# Side-chain replacements in a minibinder against a plant UDP-glycosyltransferase

The target was a UDP-glycosyltransferase from the Pentapetalae group of flowering plants, possibly a single domain of the enzyme. Its binding site comprised strands and adjoining loops flanked by helices. All structures and outcomes were computed, and none was checked by experiment.

Target sequence: MEFSASDDQIQKPHAVCIPFPAQGHVSPMLKLAMLLHHKGFHITFVNTEFNHRRLLKSRGSDSLDGLPGFCFETIPDGLPPSDENATQDPLSLCMSTQRNCLVPLLELLEKLNCSSSSRPPVSCVIQDGIMSFAIEAAEKIGVPSVCFRTSPATILLLNKHYRQLEEKGLLPSKDSCY

Starting binder, 63 residues: MIELLVYRRGKLIARYILNEDGSLEVTRDGKKEIIYPPKRSILIPYLDEDGKVKPVQVVLSPN

Co-folded model of the target and the binder:
């Protein structure tokens, strides 16, 4: 792996970040994504349609707006439609995403790379270890991927660093996000 | 503990384990080493414009 940097030619890499879409799993991935954004990455943060709608209902849509280079996208989770107030069974969700999410993710990745906008091409995929279908998706578009697993102590470290940057005004408040 | 499994072309090419004491276990090319970086951090790979895989350091604790 080669290290290369130039102060006069700043690259804008693009990370696609894919949490397991359940309570307790989204927040650590979102915080990692925000730290990468602070390092100059364009971010696409991928939730499921169900979980995205649930979070918008509880938190309001403007909590996610207005951060340049940080975009939210969705894919279907493959489960039958349900009340957006319902709690999804974690085992069923895990099995359904494993069976059904590769194709929608590939379609999203192709969309992200097939654009005349200023959005940079996707340069890596970062997924929760449960979301292992993303390995094949990243392979098909020719980028590296990373399965991310963390413990509760590491979640506390991510929260601490994020809050320090937030207190300095370098990152937005996360109280309005998942 | 953070565990990162890095994949390229569908193959596992590296495993990083950041332990709670700040040590970083690196497994690559069948070899394992343990290093002690000055800050608790992880390395995230991305594909640059030249088609090379580069790391970015993400610091988890500034202390």
């Amino acid at each position: 792996m080669e290290f290369s940097a130039s102060d006069d030619q700043i690259q804008k890499p693009h990370a696609v970040c894919i949490p397991f879409p359940a309570q307790g799993h989204v927040s650590p991935m979102l915080k990692l994504a925000m730290l990468l954004h602070h390092k100059g990455f364009h971010i696409t943060f991928v939730n499921t349609e169900f979980n995205h709608r649930r979070l918008l209902k509880s938190r309001g849509s403007d909590s996610l707006d207005g951060l340049p280079g940080f975009c939210f996208e969705t894919i279907p989770d493959g489960l039958p439609p349900s009340d957006e107030n319902a709690t999804q069974d974690p085992l069923s969700l895990c099995m359904s995403t494993q069976r059904n999410c590769l194709v929608p993710l590939l379609e999203l990745l192709e969309k992200l790379n097939c654009s005349s906008s200023s959005r940079p091409p996707v340069s890596c995929v970062i997924q929760d270890g449960i979301m292992s279908f993303a390995i094949e998706a990243a392979e098909k578009i020719g980028v590296p991927s990373v399965c991310f697993r963390t413990s509760p102590a590491t979640i506390l470290l991510l929260n601490k660093h994020y809050r320090q940057l937030e207190e300095k005004g370098l990152l937005p408040s996360k109280d309005s996000c998942y | 503990m953070i565990e990162l499994l890095v994949y390229r072309r569908g193959k596992l090419i590296a495993r990083y384990i950041l332990n709670e004491d700040g040590s970083l276990e690196v497994t690559r090319d069948g070899k394992k080493e343990i290093i002690y970086p000055p800050k608790r951090s992880i390395l995230i790979p991305y594909l640059d414009e030249d088609g090379k895989v580069k790391p970015v350091q993400v610091v988890l604790s500034p202390n």

Initially, the binder's first strand paired with target Ser145, Cys147 and Arg149. Its fifth strand paired with target Ser123, and its sixth lay against target Leu35, Leu36 and Lys39. Each variant was made from the best design so far and compared with it.

## K39S/L47A

According to the structural model, K39S/L47A decreased binding. Binder position 39, in a loop, had no persistent target contact either way. Binder Ala47 retained leucine's backbone hydrogen bond to target Ser123 and its packing on Val143, but no longer packed against Ser123. Binder Arg8 also lost its hydrogen bond to target Gly142. The shorter side chain may have loosened this edge of the interface.

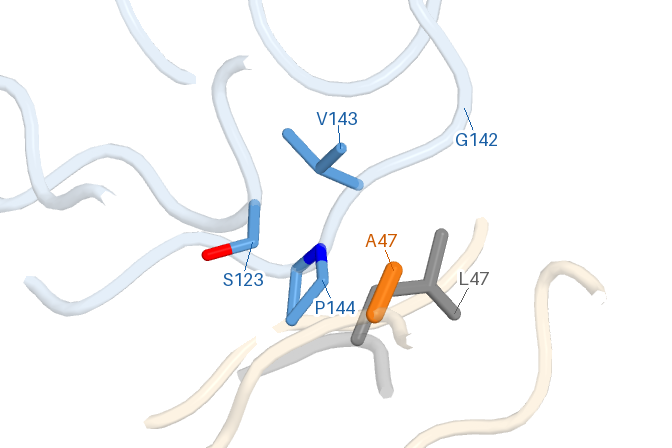
L47A near target Ser123, Gly142, Val143 and Pro144, with the old side chain gray, the new one orange and target residues blue. Here and below, any dashes link polar atoms that lie close in one sampled model; the text follows the consensus of the predictions, so the two can differ.

## P55E/V58A

In this model, P55E/V58A appeared to leave the binder much worse at binding. Both positions lay in the sixth strand, where residue 55 made no lasting target contact. Binder Val58 had packed against target Leu35 and Leu36, whereas alanine only grazed Leu32 and Leu36, suggesting poorer coverage of this hydrophobic helix face.

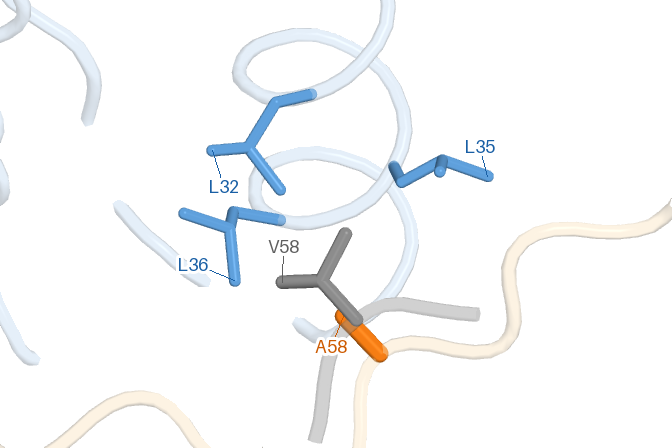
V58A beside target Leu32, Leu35 and Leu36.

## L5M/L60H

L5M/L60H sharply lowered predicted affinity. Binder Leu5 had paired through its backbone with target Cys147, and binder loop residue Leu60 had packed on target Leu158. The variant could not be placed reliably, so any cost of flexible methionine or more polar histidine remained conjecture.

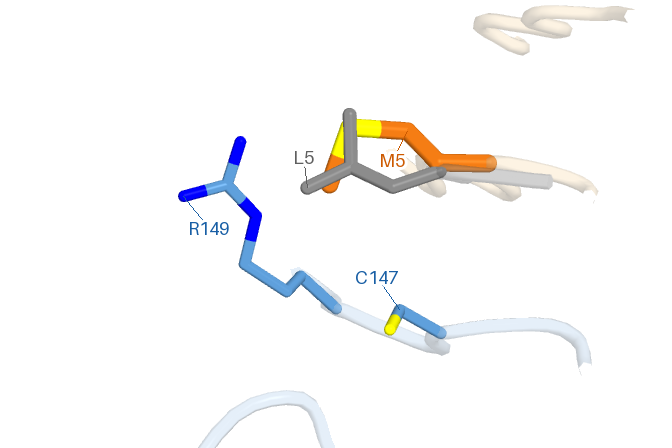
L5M beside target Cys147 and Arg149.

## K52R/V58A

With K52R/V58A, the binder was expected to bind far more weakly. No dependable complex emerged. Binder Lys52, in the sixth strand, had lacked stable target contacts, and arginine conserved its charge. A second setback involving V58A pointed to lost packing on target Leu35 and Leu36, although that replacement was never isolated.

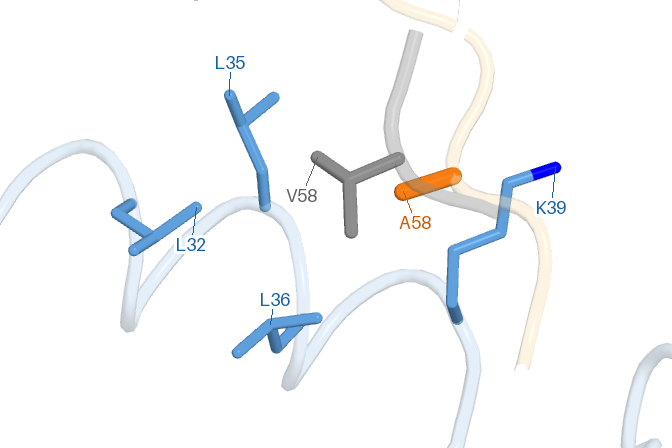
V58A near target Leu32, Leu35, Leu36 and Lys39.

## V6I/D48L

According to the prediction, V6I/D48L bound much worse than the best design so far. Binder Ile6, in the first strand, packed on target Val146, which valine had only brushed. Binder Leu48, in the fifth, reached target Gln11, where aspartate had made no regular contact. These gains did not explain the decline.

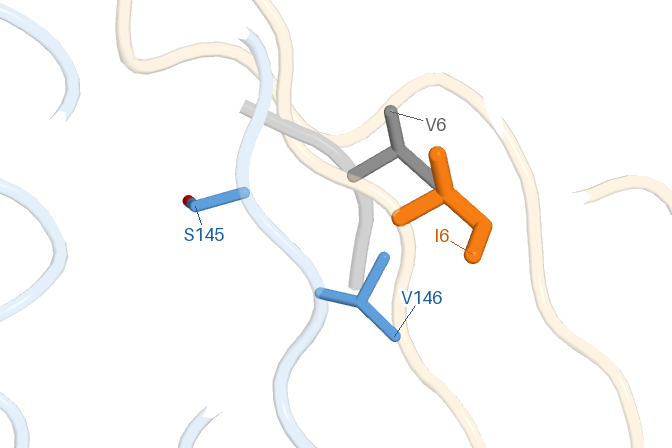
V6I beside target Ser145 and Val146.

## E3F/E20D

The structural model indicated that E3F/E20D increased binding. Binder Phe3 gave up glutamate's salt bridge to target Arg149, kept the backbone pairing, and packed on target Phe148 and Thr154. Binder loop residue 20 lost its contact with target Ala153. Binder Met1 also lost hydrogen bonds to target Ser151 and Thr154, and binder Ile2 left target Phe148. Burial of the aromatic ring plausibly outweighed these losses, though the replacements were not separated. Both were carried forward.

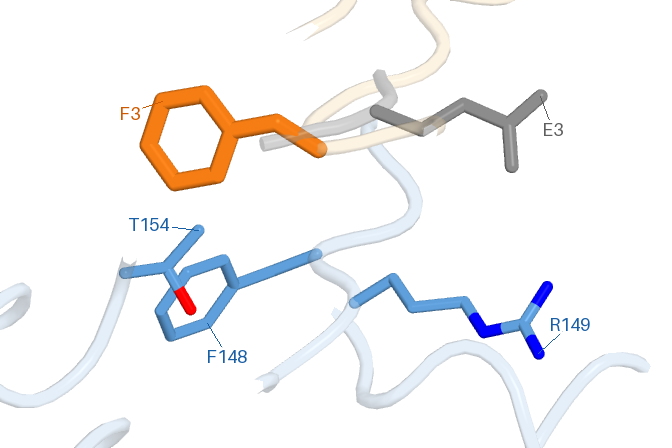
E3F beside target Phe148, Arg149 and Thr154.

## F3Y/V59H

F3Y/V59H appeared to make the modelled binder considerably worse at binding. Binder Tyr3 still paired with target Arg149 but lost the packing on Phe148 and Thr154, perhaps because its hydroxyl was difficult to bury. In the binder's sixth strand, His59 lacked the backbone hydrogen bond that valine had made to target His161.

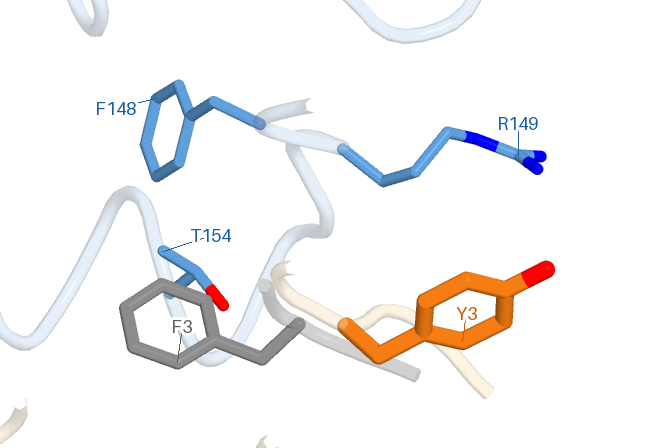
F3Y beside target Phe148, Arg149 and Thr154.

## P45Y/L47H

The effect of P45Y/L47H was a large fall in predicted affinity, with no credible binding arrangement. Binder Pro45 had rested on target Pro144 and Val146, and binder Leu47 on target Ser123 and Val143. Bulky tyrosine and polar histidine may have fitted this largely nonpolar surface poorly.

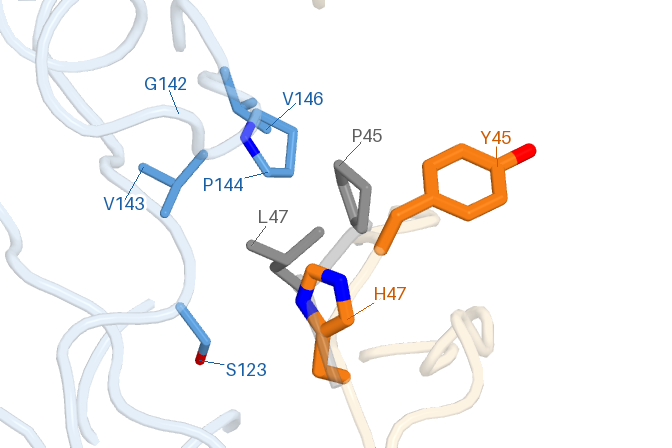
P45Y/L47H overlaid on the earlier design's pose, near target Ser123, Val143, Pro144 and Val146.

## G10Y/I44V

Once G10Y/I44V was introduced, the binder was expected to bind less well. Binder loop residue 10 exchanged a backbone hydrogen bond to target Glu139 for packing against it, while binder Arg9 acquired such a bond. Binder Val44 preserved isoleucine's contact with target Leu36. Elsewhere, binder Leu47 and Glu49 stopped packing on target Ser123 and Gln11, respectively, which may have contributed.

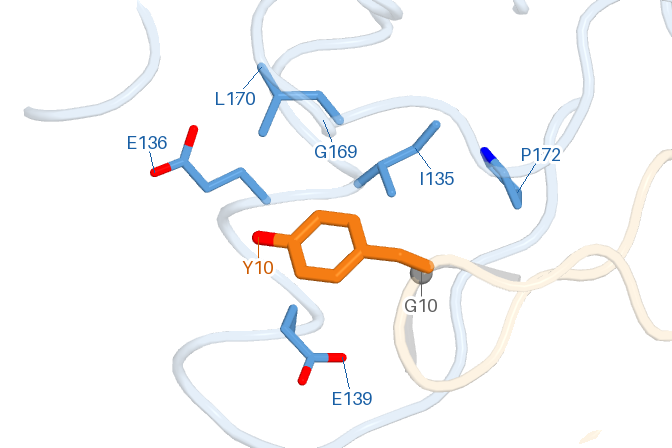
G10Y near target Ile135, Glu136 and Glu139, with the old binder overlaid on the new pose.

## Y7F/Y46W

The Y7F/Y46W variant was predicted to bind better than the best design so far, and both replacements were retained. Like tyrosine, binder Phe7 packed on target Ile135 and Cys147 and paired with Ser145. Binder Trp46 likewise kept its partners, target Pro13, Phe41, Ser123 and Cys124. Removing one hydroxyl and enlarging the other ring may have improved nonpolar burial, but neither could be credited alone.

Binder Ser61 gained packing and a backbone hydrogen bond with target Leu157, while binder Leu47 and Val58 lost packing on target Ser123 and Leu35, respectively.

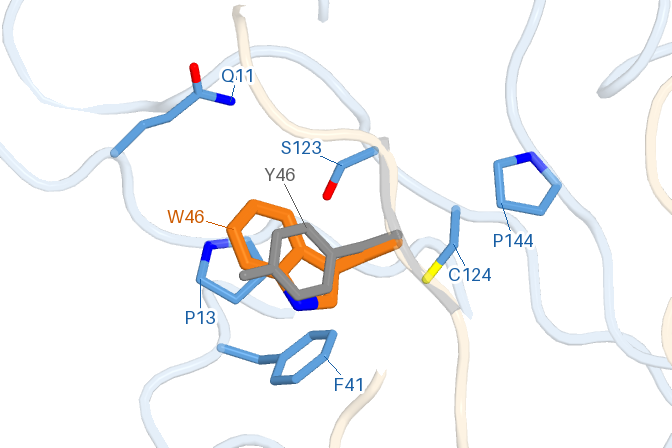
Y46W among target Pro13, Phe41, Ser123 and Cys124.

## Q57P/S61A

According to the structural model, Q57P/S61A greatly decreased binding. The complex was too uncertain to assign new contacts. Binder Gln57 had formed a backbone hydrogen bond to target Lys39, and binder Ser61 had held target Leu157. Proline, which lacks an amide hydrogen, may have distorted the sixth strand.

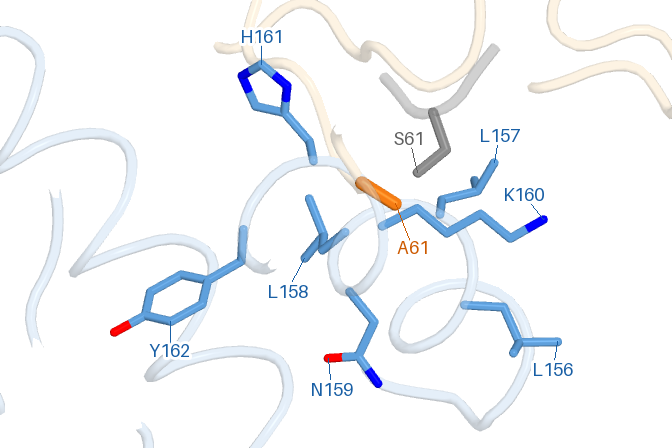
S61A overlaid on the earlier design's pose, near target Leu157, Leu158 and His161.

## F3E/G10P

In this model, F3E/G10P left the binder far poorer at binding and without a trustworthy position. It removed the ring that by then covered target Phe148, Thr154 and Leu157. It also probably constrained the binder loop where Gly10 had hydrogen-bonded to target Glu139.

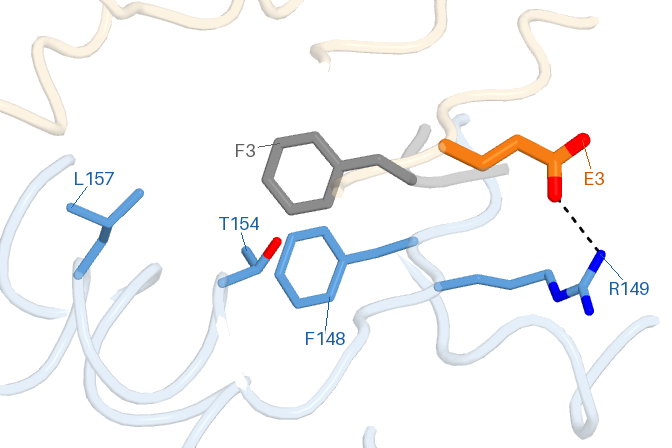
F3E near target Phe148, Arg149, Thr154 and Leu157.

## F3E/L47R

F3E/L47R lowered computed affinity substantially. Binder Glu3 restored the salt bridge to target Arg149 at the expense of the ring's packing, and binder Met1 and Ile2 regained contacts with target Ser151 and Phe148, respectively. Binder Arg47 kept leucine's contacts and hydrogen-bonded to the backbone of target Gly142, a bond that binder Arg8 lost. Binder Phe7 left target Ile135. The added polar contacts apparently did not compensate for the lost aromatic packing.

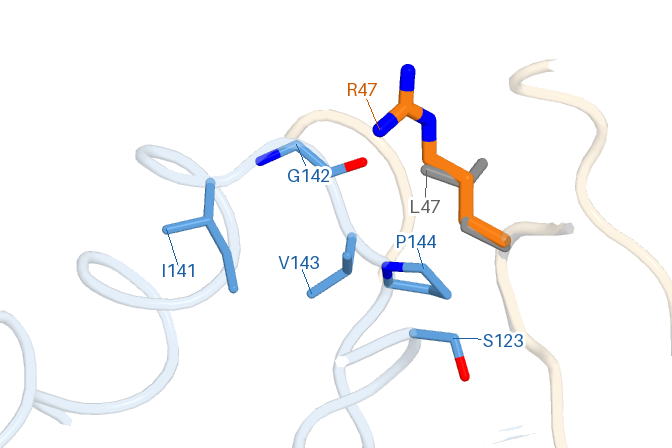
L47R near target Ser123, Gly142, Val143 and Pro144.

## I44M/Q57P

With I44M/Q57P in place, much weaker binding was expected, and the binder's placement was unresolved. Binder Ile44 had packed on target Leu36, and methionine removed its strand-favoring branching. This second decline with Q57P was consistent with disruption near target Lys39, without proving it.

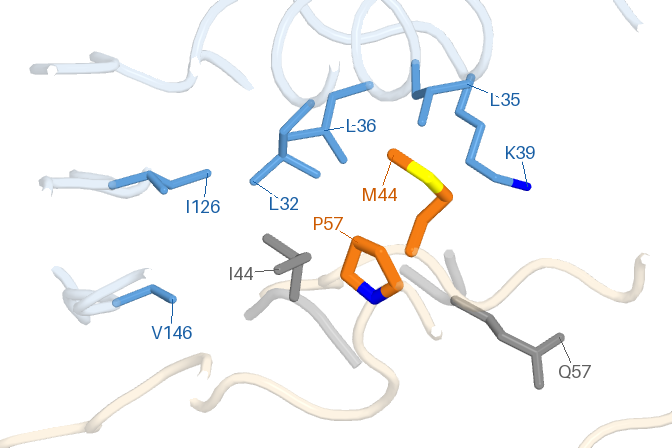
I44M/Q57P overlaid on the earlier design's pose, near target Leu36, Lys39, Ile126 and Val146.

## F3E/S61A

The prediction placed F3E/S61A far below the best design so far in binding. Binder Glu3 again formed the salt bridge with target Arg149, but the binder shifted, and its Ala61 merely skimmed target Lys31. Binder residues 3, 18 and 61 all lost contact with target Leu157, which probably outweighed renewed packing on target Phe148 and Leu35.

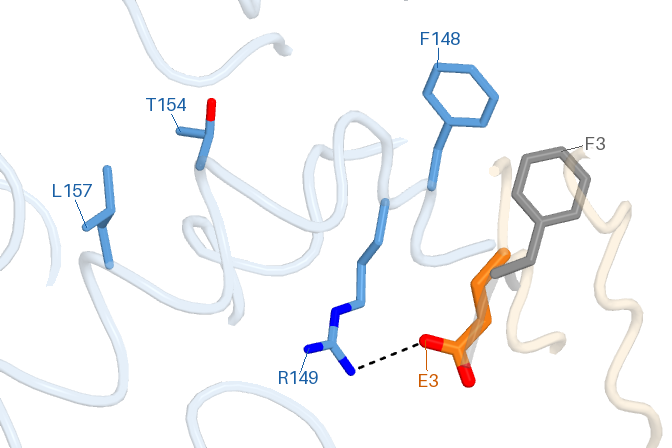
F3E beside target Phe148, Arg149, Thr154 and Leu157.

## M1L/L4Y

The structural model showed a large decrease in binding for M1L/L4Y and gave no reliable complex. Binder Met1 had packed on target Arg149, and binder Leu4 on target Val146 and Phe148. Tyrosine may have been too large or polar for that hydrophobic spot.

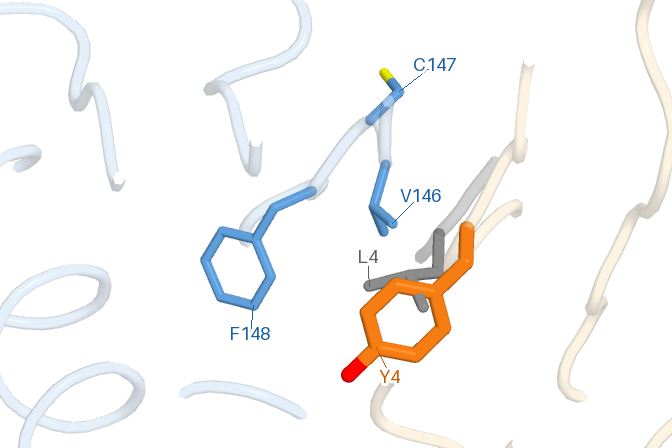
L4Y beside target Val146, Cys147 and Phe148.

## F7A/R40D

F7A/R40D appeared to leave the modelled binder much less able to bind, with its orientation uncertain. Alanine removed the ring lying on target Ile135 and Cys147, the likelier cause. Binder loop residue Arg40 had only glanced off target Leu157, although its charge reversal could also have mattered.

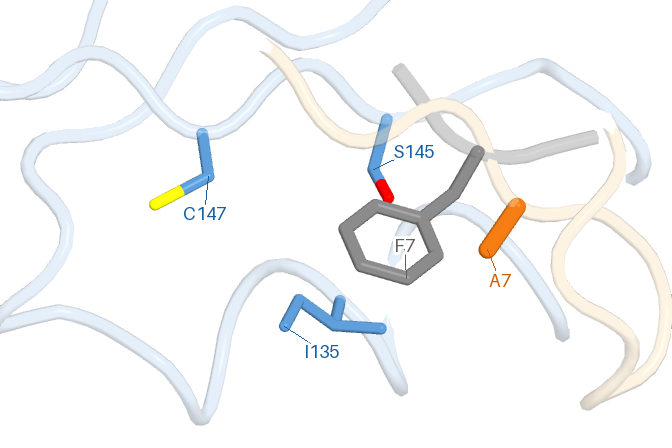
F7A near target Ile135, Ser145 and Cys147.

## L5T/P45A

L5T/P45A caused a steep drop in predicted affinity and yielded no convincing complex. Binder Leu5 had paired with target Cys147 through its backbone, so its contacts did not explain a side-chain preference. Alanine at binder position 45 may have covered target Pro144 and Val146 less fully than proline.

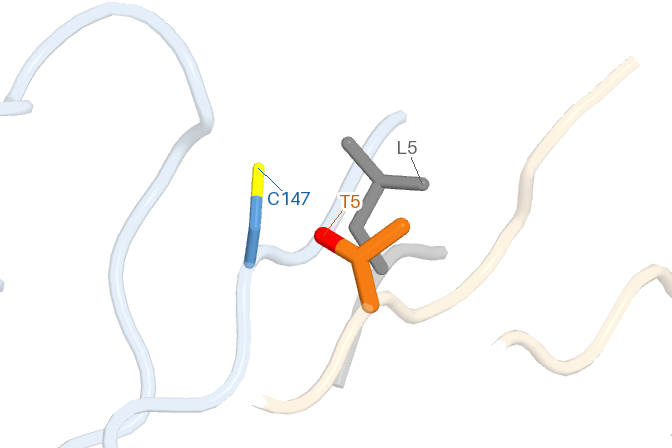
L5T beside target Cys147.

## The resulting design

The best design overall carried E3F/Y7F/E20D/Y46W. It was predicted to bind far better than the starting design, with a confidently modelled interface.

Final sequence: MIFLLVFRRGKLIARYILNDDGSLEVTRDGKKEIIYPPKRSILIPWLDEDGKVKPVQVVLSPN

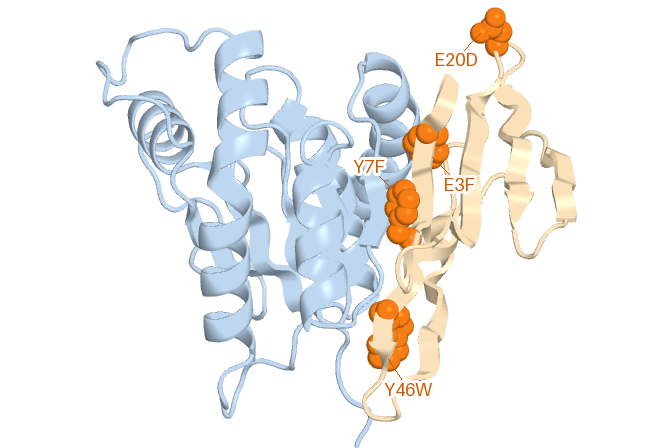
The final complex, with the target pale blue, the binder pale orange and side chains differing from the start as orange spheres.

## What the predictions favored at this site

The predictions favored backbone pairing of binder residues 3, 5, 7 and 47 with target Arg149, Cys147, Ser145 and Ser123, respectively, supported by hydrophobic side chains. The preferred binder had Phe3 on target Phe148, Thr154 and Leu157, Phe7 on target Ile135 and Cys147, and Trp46 on target Pro13 and Phe41. Binder Leu4, Ile44, Pro45 and Leu47 supplied aliphatic packing, while binder Gly10, Gln57 and Ser61 made backbone hydrogen bonds.

Because replacements came in pairs, individual preferences remained inferences. The predictions argued against glutamate or tyrosine at binder position 3, even where glutamate offered a salt bridge. They also disfavored alanine at 7, 45, 47, 58 or 61, proline at 10 or 57, tyrosine at 4 or 45, and histidine or arginine at 47.